The target is Hillarin-like, a protein from Neoptera; the sequence used here may be a single domain of it. Residues are numbered sequentially along each chain as shown.

Target sequence: MNDKDEQTRLEMKHRKEEDDLYRKFAKQREAEDNRIKEEINNEWEKELERLTIRFEKELQTKRKRPDEQKVLTLKLQQERDNLEKNMTLRRDKKKESLTKKLLEHER

Starting binder, a nanobody: EVQLVESGGGLVQPGGSLRLSCAASGFIFELYFMAWFRQAPGKEREGVSGINPSNGRQYYADSVKGRFTISSDNAKNTVYLQMNSLRPEDTAVYYCARLVHPLSLFDKTYGNAYWGKGTLVTVSS

In silico complex, binder last:
């Protein structure tokens, strides 16, 4: 085997190793994005359910008081909005942290 | 105590129409998001359409837009799915669902909903 054949073989091996590494990082990033999404969205649904059931029970105790039911319904909407803000912020912070880690790895 | 009872499924030819109904009980209808999902044999359950009964906002999967219409009758605690221009690929068991998060319709990461028993829709010549 002469030196030109060995150099060509090593260059092809190096390029394949770079391609394989890129695919591995792309799969790792996708998996981590899915973990963040699953964690936050699952918790968000659970908290929304707990919140809704709590207000539903209170509304049933007020079924003969439509003015109090209206106040509770508005409060429920406000708490749903606050929960959305908190969960959206938490999701965005986790995604930002993942992006920083991936950029550091690319160095 | 939460009950969702679907009806209106059946056998229909391609291009035909069916109207599904879902009678809901055991909860305050306007506090939740109501939806239809479907599951074809060998496939994962998928979101079809949803409605927020409190404001009437409607959601549709791209595959059914323009052919299916969701509606609710809040006085009857009932959700309807009008299915027009049916195709063989619409063949599935259709499930009524109660959700707490509207994004659960198309995003499985939000978790599970309460489900009815389903009604079979078969579109075949």

All structures and binding effects described here were computed; none were measured in the laboratory.

The first mutant carried Tyr110→Leu, in the long CDR3 loop, and it strongly underperformed the reference (the best design so far, here the starting nanobody) in silico. In the reference, Tyr110 made a hydrogen bond to the target's Asn41 and lay against Asn41 and Trp44. With Leu110, the modelling gave no binding pose that could be trusted. Leucine is nonpolar, with neither an aromatic ring nor a hydroxyl, so it probably could not replace what tyrosine offered to this mixed polar and aromatic patch. The reference stayed as it was.

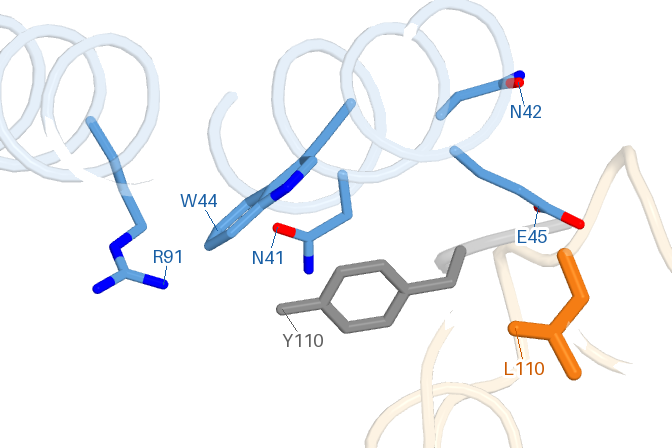
Tyr110→Leu laid onto the earlier design's pose, with the old side chain in gray, the new one in orange, and target residues Asn41, Asn42, Trp44, Glu45 and Arg91 in blue. Each close-up shows one of several predicted models, with close polar atoms joined by dashes; a bond that most other predictions lack is treated as absent in the text.

Next came Ser104→Asn, also in CDR3, and predicted binding was reduced. Ser104 had only a marginal contact with the target's Glu45, yet the model could not place the Asn104 mutant reliably. Asparagine is polar like serine but larger, so a shortage of room in this part of the loop is one possible reason. The starting nanobody remained the reference.

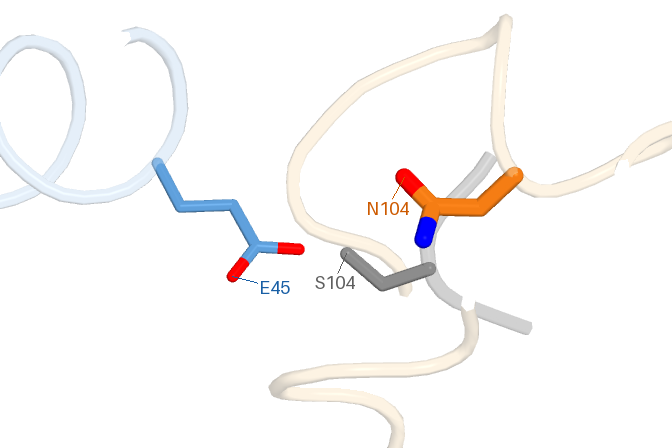
Ser104→Asn, shown beside target residue Glu45.

The Phe27→Leu/Tyr110→Gln/Tyr114→Gln mutant changed one CDR1 residue and two in CDR3. It fell far short of the reference in predicted binding. Before the change, Phe27 brushed the target's Glu56, Tyr114 lightly met Glu49, and Tyr110 held its hydrogen bond and packing at Asn41 and Trp44. No dependable pose emerged afterward. All three mutations removed an aromatic ring, which may be what they had in common, but the test cannot tell which loss mattered most. The reference was kept.

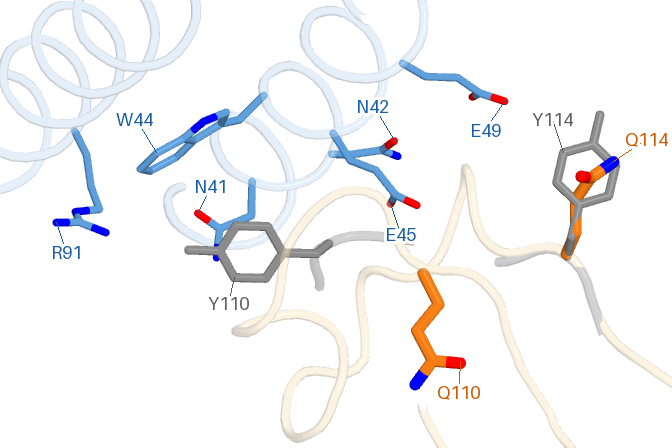
Tyr110→Gln and Tyr114→Gln laid onto the earlier design's pose, near target residues Asn41, Asn42, Trp44, Glu45, Glu49 and Arg91.

Ile28→Lys/Tyr114→Lys placed a positive charge in CDR1 and another in CDR3, and predicted binding was greatly reduced. Ile28 had packed against the target's Glu56 and Leu59, while its backbone formed a hydrogen bond with Glu56; Tyr114 sat at the edge of Glu49. Lysine has the opposite charge to both glutamates, so the pairing looks reasonable on paper. The mutant nevertheless had no reliable pose, and the contacts do not explain why or separate the two mutations. It was not carried forward.

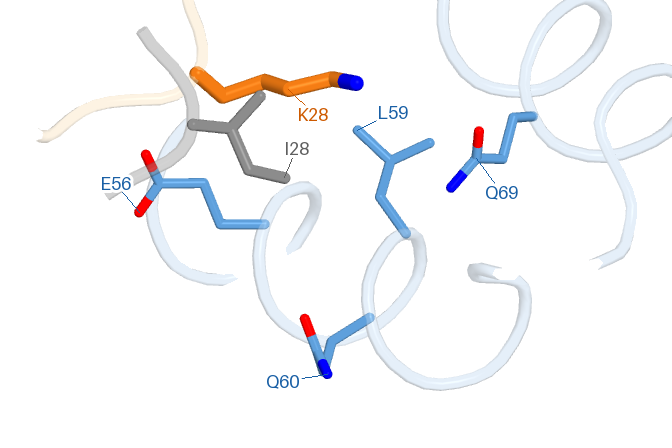
Ile28→Lys, with target residues Glu56, Leu59, Gln60 and Gln69.

In the Thr109→Tyr/Tyr110→Thr/Gly111→Asp mutant, three neighboring CDR3 residues changed at once, and it underperformed the reference by a wide margin in silico. Thr109 had packed on the target's Lys37 and Glu38, hydrogen-bonded to Asn41, and paired backbone to backbone with Asn42. Tyr110 contacted Asn41 and Trp44, and the backbone of Gly111 formed a hydrogen bond with Glu45. The model found no convincing arrangement for the new trio. Asp111 would put a negative charge near Glu45, a plausible source of repulsion, though the trial does not isolate it. The reference did not change.

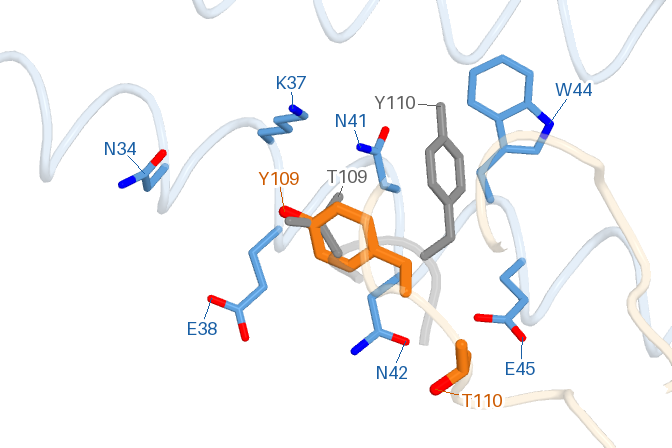
Thr109→Tyr and Tyr110→Thr laid onto the earlier design's pose, with target residues Asn34, Lys37, Glu38, Asn41, Asn42, Trp44 and Glu45.

A gentler pair at two of the same positions, Thr109→Ser/Gly111→Asn, also came out with reduced predicted binding. Serine keeps threonine's hydroxyl and drops a methyl group, while asparagine adds a neutral polar side chain where glycine had none. The reference contacts at stake were those of Thr109 with Lys37, Glu38, Asn41 and Asn42, and the backbone bond from Gly111 to Glu45. The mutant's pose was too uncertain to show which of them survived, so the contacts leave the drop unexplained. The starting design was still the reference.

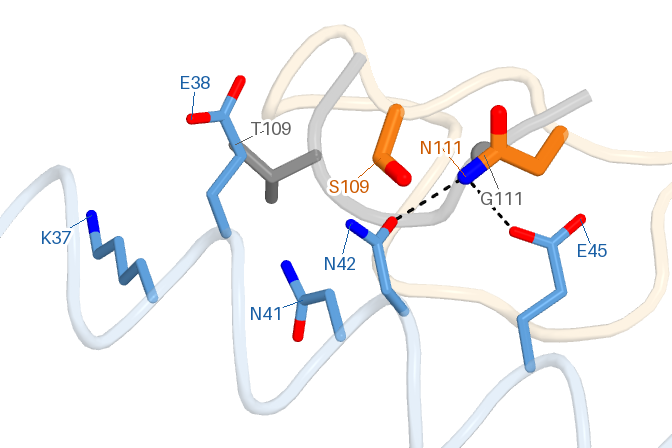
Thr109→Ser and Gly111→Asn, with target residues Lys37, Glu38, Asn41, Asn42 and Glu45.

Tyr114→Pro tested this CDR3 position by itself, and the mutant underperformed the reference in silico. Tyr114 made only slight contact with the target's Glu49, so a lost contact seems a thin explanation. Proline restricts the backbone, and it may have disturbed the shape of the loop; the absence of a credible pose leaves that unconfirmed. The mutation was dropped.

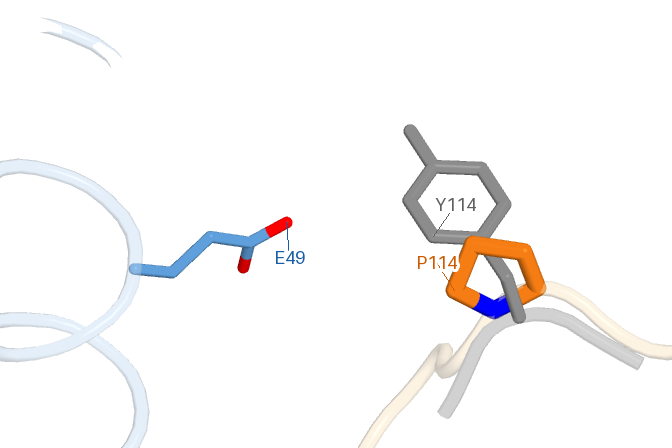
Tyr114→Pro laid onto the earlier design's pose, beside target residue Glu49.

The Ser104→Tyr mutant returned to the CDR3 serine that lay at the margin of Glu45. Predicted binding was sharply reduced, and the model again offered no pose worth trusting. Tyrosine is much bulkier than serine. Together with the smaller drop for Asn104, this hints that position 104 has little tolerance for size. The reference stayed in place.

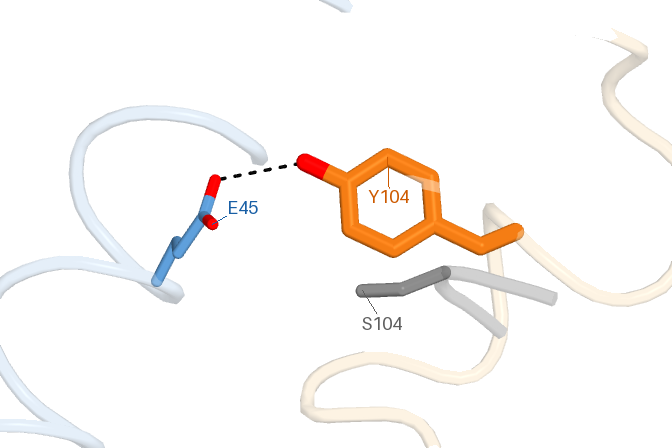
Ser104→Tyr, shown with target residue Glu45.

Leu103→Arg/Asn112→Arg put two arginines into CDR3, and this mutant outperformed the reference in silico. Leu103 had made no steady contact with the target, whereas the side chain of Arg103 formed a hydrogen bond to the backbone of Asn41 and packed on Asn41 and Trp44. Asn112 had barely met Glu45; Arg112 packed on Glu45 and Glu49, formed a salt bridge with Glu49, and made a backbone hydrogen bond to Glu45. Nearby, Asp107 exchanged its salt bridge with Lys37 for a hydrogen bond to Asn41, and Thr109 lost its packing on Glu38 and its hydrogen bond to Asn41. The attraction between Arg112 and the acidic Glu49 is a likely contributor, but the two mutations were not tested apart. This mutant became the reference.

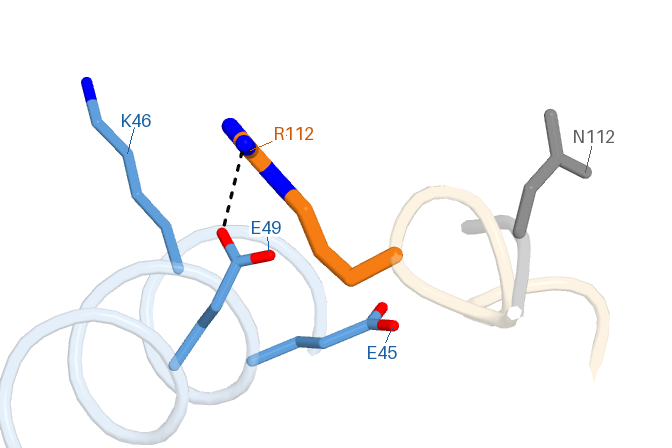
Asn112→Arg, with the old binder laid onto the new pose, near target residues Glu45, Lys46 and Glu49.

Against that new reference, Leu31→Phe/Thr109→Ile changed CDR1 and CDR3 together, and predicted binding was greatly reduced. Leu31 had packed on the target's Glu56 and Leu59, with a backbone hydrogen bond to Arg80, while Thr109 now packed on Asn41. No pose for the mutant was dependable. Phenylalanine is bulkier than leucine and may have fitted poorly, but the loss of threonine's hydroxyl at position 109 could equally have played a part. Both mutations were left behind.

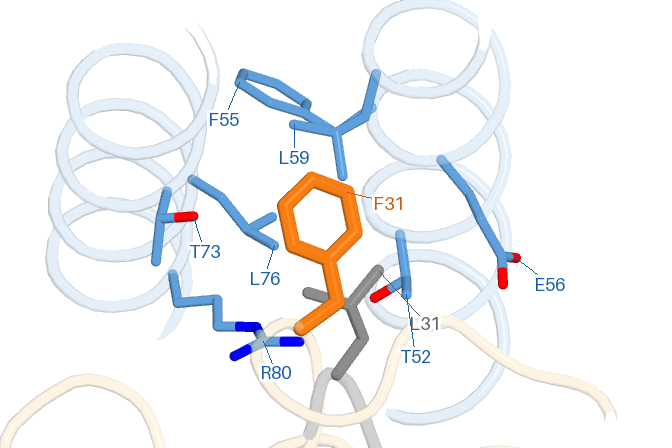
Leu31→Phe, with target residues Thr52, Phe55, Glu56, Leu59, Thr73, Leu76 and Arg80.

The Val100→Ala/Tyr110→His/Arg112→Lys mutant altered three CDR3 positions and underperformed the reference heavily in silico. Val100 had packed on the target's Glu45, Leu48 and Glu49, and Arg112 held its salt bridge with Glu49. Tyr110, since the arginines arrived, only grazed Glu45. The mutant had no well-defined pose. Lysine preserves the positive charge of arginine, whereas alanine offers less nonpolar surface than valine, so weaker packing around Leu48 is one possibility among the three changes. The double-arginine design remained the reference.

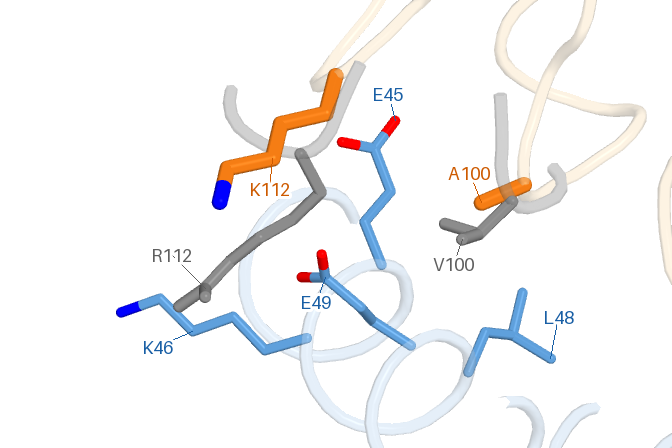
Arg112→Lys and Val100→Ala, with target residues Glu45, Lys46, Leu48 and Glu49.

His101→Asn, again in CDR3, left predicted binding essentially unchanged. His101 had packed on the target's Leu48, and Asn101 did the same in a pose the model could place well. The preserved contact fits the flat result and suggests that the imidazole ring was not essential here. With no gain to show, the mutation was not adopted at this point.

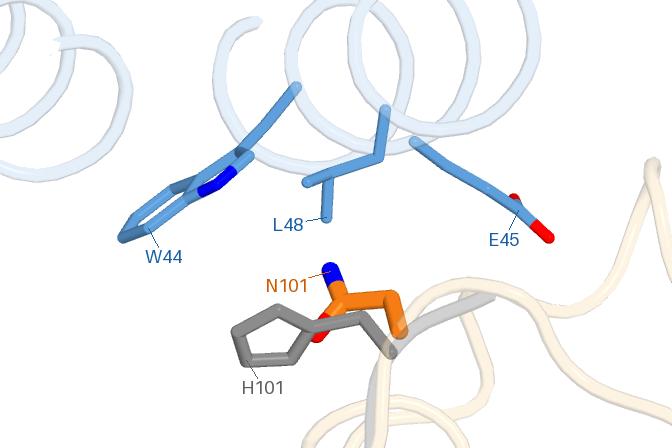
His101→Asn, with target residues Trp44, Glu45 and Leu48.

Gly111→His gave CDR3 a side chain where it had none, and predicted binding was improved. Gly111 had only light contact with the target's Glu45. His111 made a hydrogen bond to Asn42, and its backbone made another to Glu45. Histidine's polar ring suits a neighbor like asparagine, which probably helped. As a single mutation, it can be credited with the predicted gain, and the mutant became the reference.

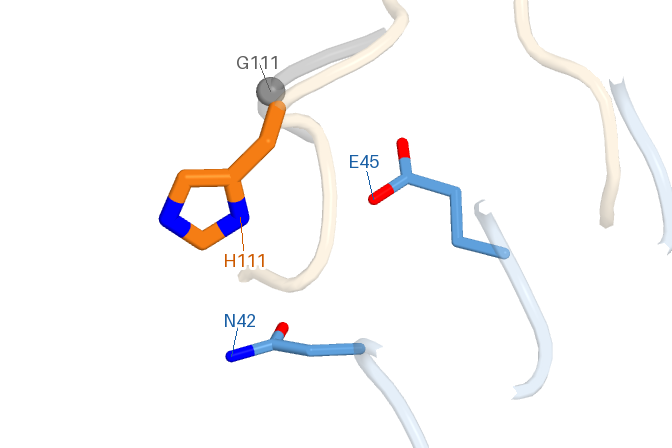
Gly111→His, with target residues Asn42 and Glu45.

Ile28→Thr, in CDR1, produced predicted binding about level with the reference. Ile28 had packed on the target's Glu56 and formed a backbone hydrogen bond with it. Thr28 kept both interactions and added a further hydrogen bond to Glu56. Trading nonpolar surface for a polar contact may simply have balanced out. The reference was not replaced.

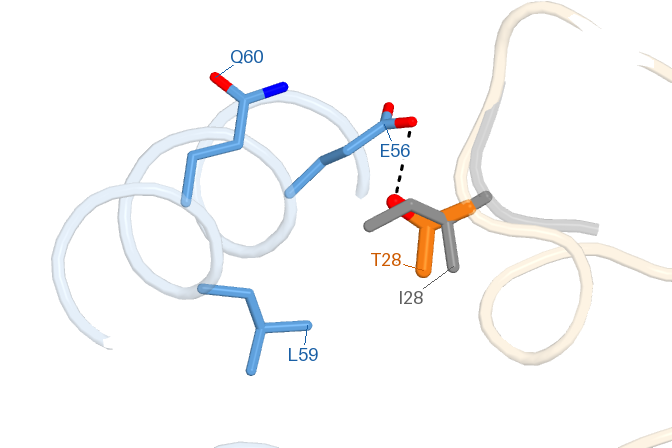
Ile28→Thr, with target residues Glu56, Leu59 and Gln60.

Ile28→Thr/Leu31→Val/His101→Asn combined two mutations already seen alone with a new one in CDR1, and the mutant outperformed the reference in silico. Thr28 kept its packing and backbone hydrogen bond at Glu56. Val31 gave up Leu59 but packed on Thr52, Glu56 and Leu76, and its backbone still bonded to Arg80. Asn101 stayed on Leu48 and lost contact with Trp44. Elsewhere, Phe33 gained packing on Arg80 and Thr109 gained packing on Asn42, while Val100 lost Glu45 and Arg103 came close to the like-charged Arg91. Since Thr28 and Asn101 had each been neutral alone, Val31's nonpolar contact with Leu76 may have helped, but a joint effect is just as possible. All three mutations entered the reference.

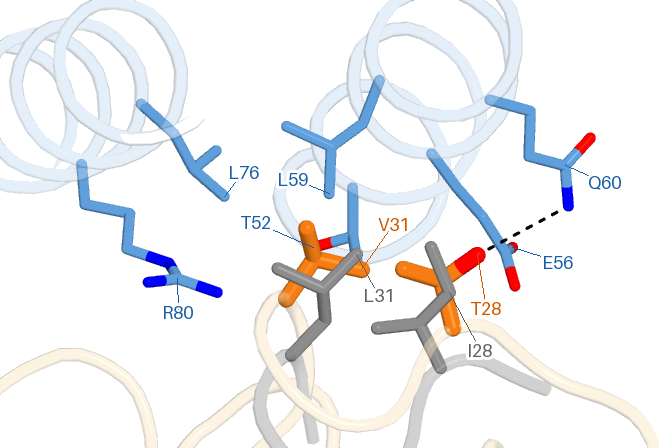
Leu31→Val and Ile28→Thr, with target residues Thr52, Glu56, Leu59, Gln60, Leu76 and Arg80.

With Phe33→Leu/Arg103→Asn/Asp107→Thr, one CDR1 and two CDR3 residues changed, and predicted binding dropped steeply. Leu33 still packed on the target's Arg80 and Asn103 still packed on Trp44, but Thr107 barely reached Asn41, where Asp107 had formed a hydrogen bond. His111 also lost its hydrogen bond to Asn42, and Arg112 its packing on Lys46. The weakened polar contacts around Asn41 and Asn42 offer a plausible reason, though no single mutation can be blamed. The reference held.

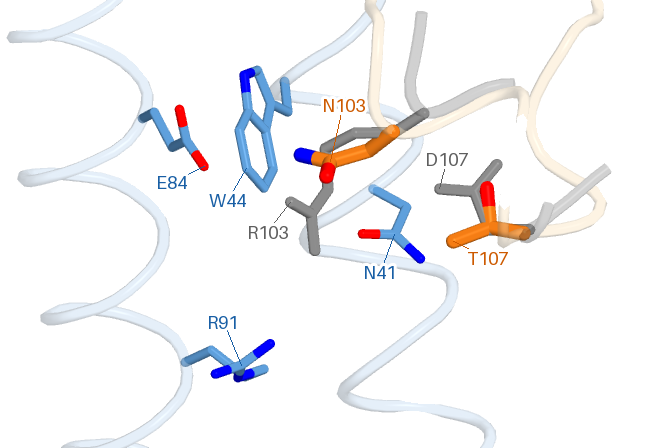
Arg103→Asn and Asp107→Thr, with target residues Asn41, Trp44, Glu84 and Arg91.

Phe33→Ser tested that CDR1 position alone, and the mutant underperformed the reference in silico. Phe33 had packed on the target's Arg80, while Ser33 made no steady contact. His111 again lost its hydrogen bond to Asn42, and Arg103 was no longer close to Arg91. Serine is probably too small to cover Arg80 as phenylalanine did. The mutation was not kept.

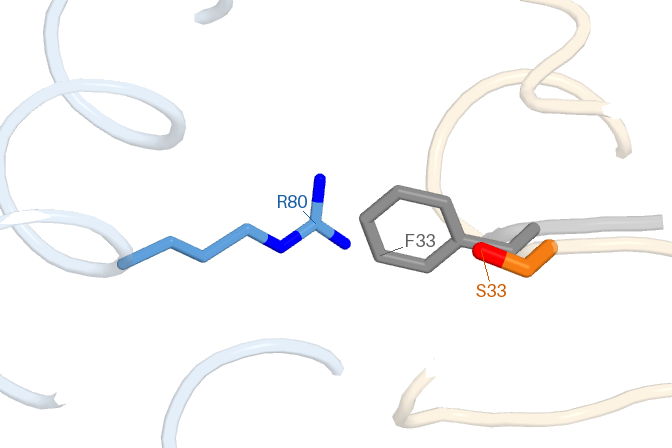
Phe33→Ser, with target residue Arg80.

The best design overall is therefore the Ile28→Thr/Leu31→Val/His101→Asn mutant, which also carries Arg103, His111 and Arg112 from earlier rounds. Its predicted binding is far better than that of the starting nanobody.

Final binder: EVQLVESGGGLVQPGGSLRLSCAASGFTFEVYFMAWFRQAPGKEREGVSGINPSNGRQYYADSVKGRFTISSDNAKNTVYLQMNSLRPEDTAVYYCARLVNPRSLFDKTYHRAYWGKGTLVTVSS

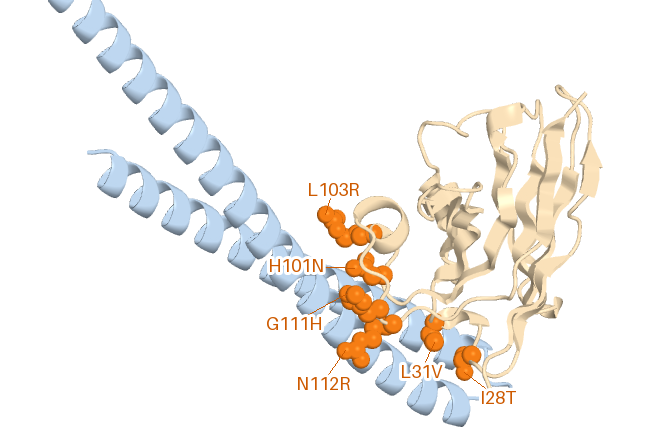
The whole final complex, with the target in pale blue, the binder in pale orange, and side chains that differ from the start as orange spheres.

What this target appears to want is a binder that matches a helical surface rich in charged and polar residues, with a few nonpolar spots between them. In CDR3, the predictions favor arginine at 112, where it meets Glu45 and Glu49, and arginine at 103, where it packs on Trp44; the two arrived together, so their shares are unknown. Histidine at 111 has the clearest support, having improved predicted binding by itself through Asn42. Asp107 is worth keeping for its hydrogen bond to Asn41, and Val100 for its packing on Leu48 and Glu49, although both were changed only in combinations.

In CDR1, a modest nonpolar residue at 31, such as valine, suits the area around Thr52, Glu56 and Leu76, and phenylalanine at 33 covers Arg80. Tyr32, never varied, contacts Thr52 and Glu56. Position 28 accepts isoleucine or threonine, and position 101 accepts histidine or asparagine. In CDR2, also untouched, Asn52 hydrogen-bonds to Gln77 and Ser54 packs on Thr73.

The predictions advise against enlarging Ser104 or replacing Tyr110, even though Tyr110's direct contacts dwindled once the arginines were in place. Tyr114 is also best left alone: proline reduced predicted binding by itself, and glutamine and lysine appeared only in mutants that did poorly. Thr109 is a sensible residue to keep, with the caveat that it was never changed alone. Finally, opposite charge is no guarantee: arginine at 112 came with a predicted gain near Glu49, while lysines at 28 and 114, also near glutamates, came with a large predicted loss.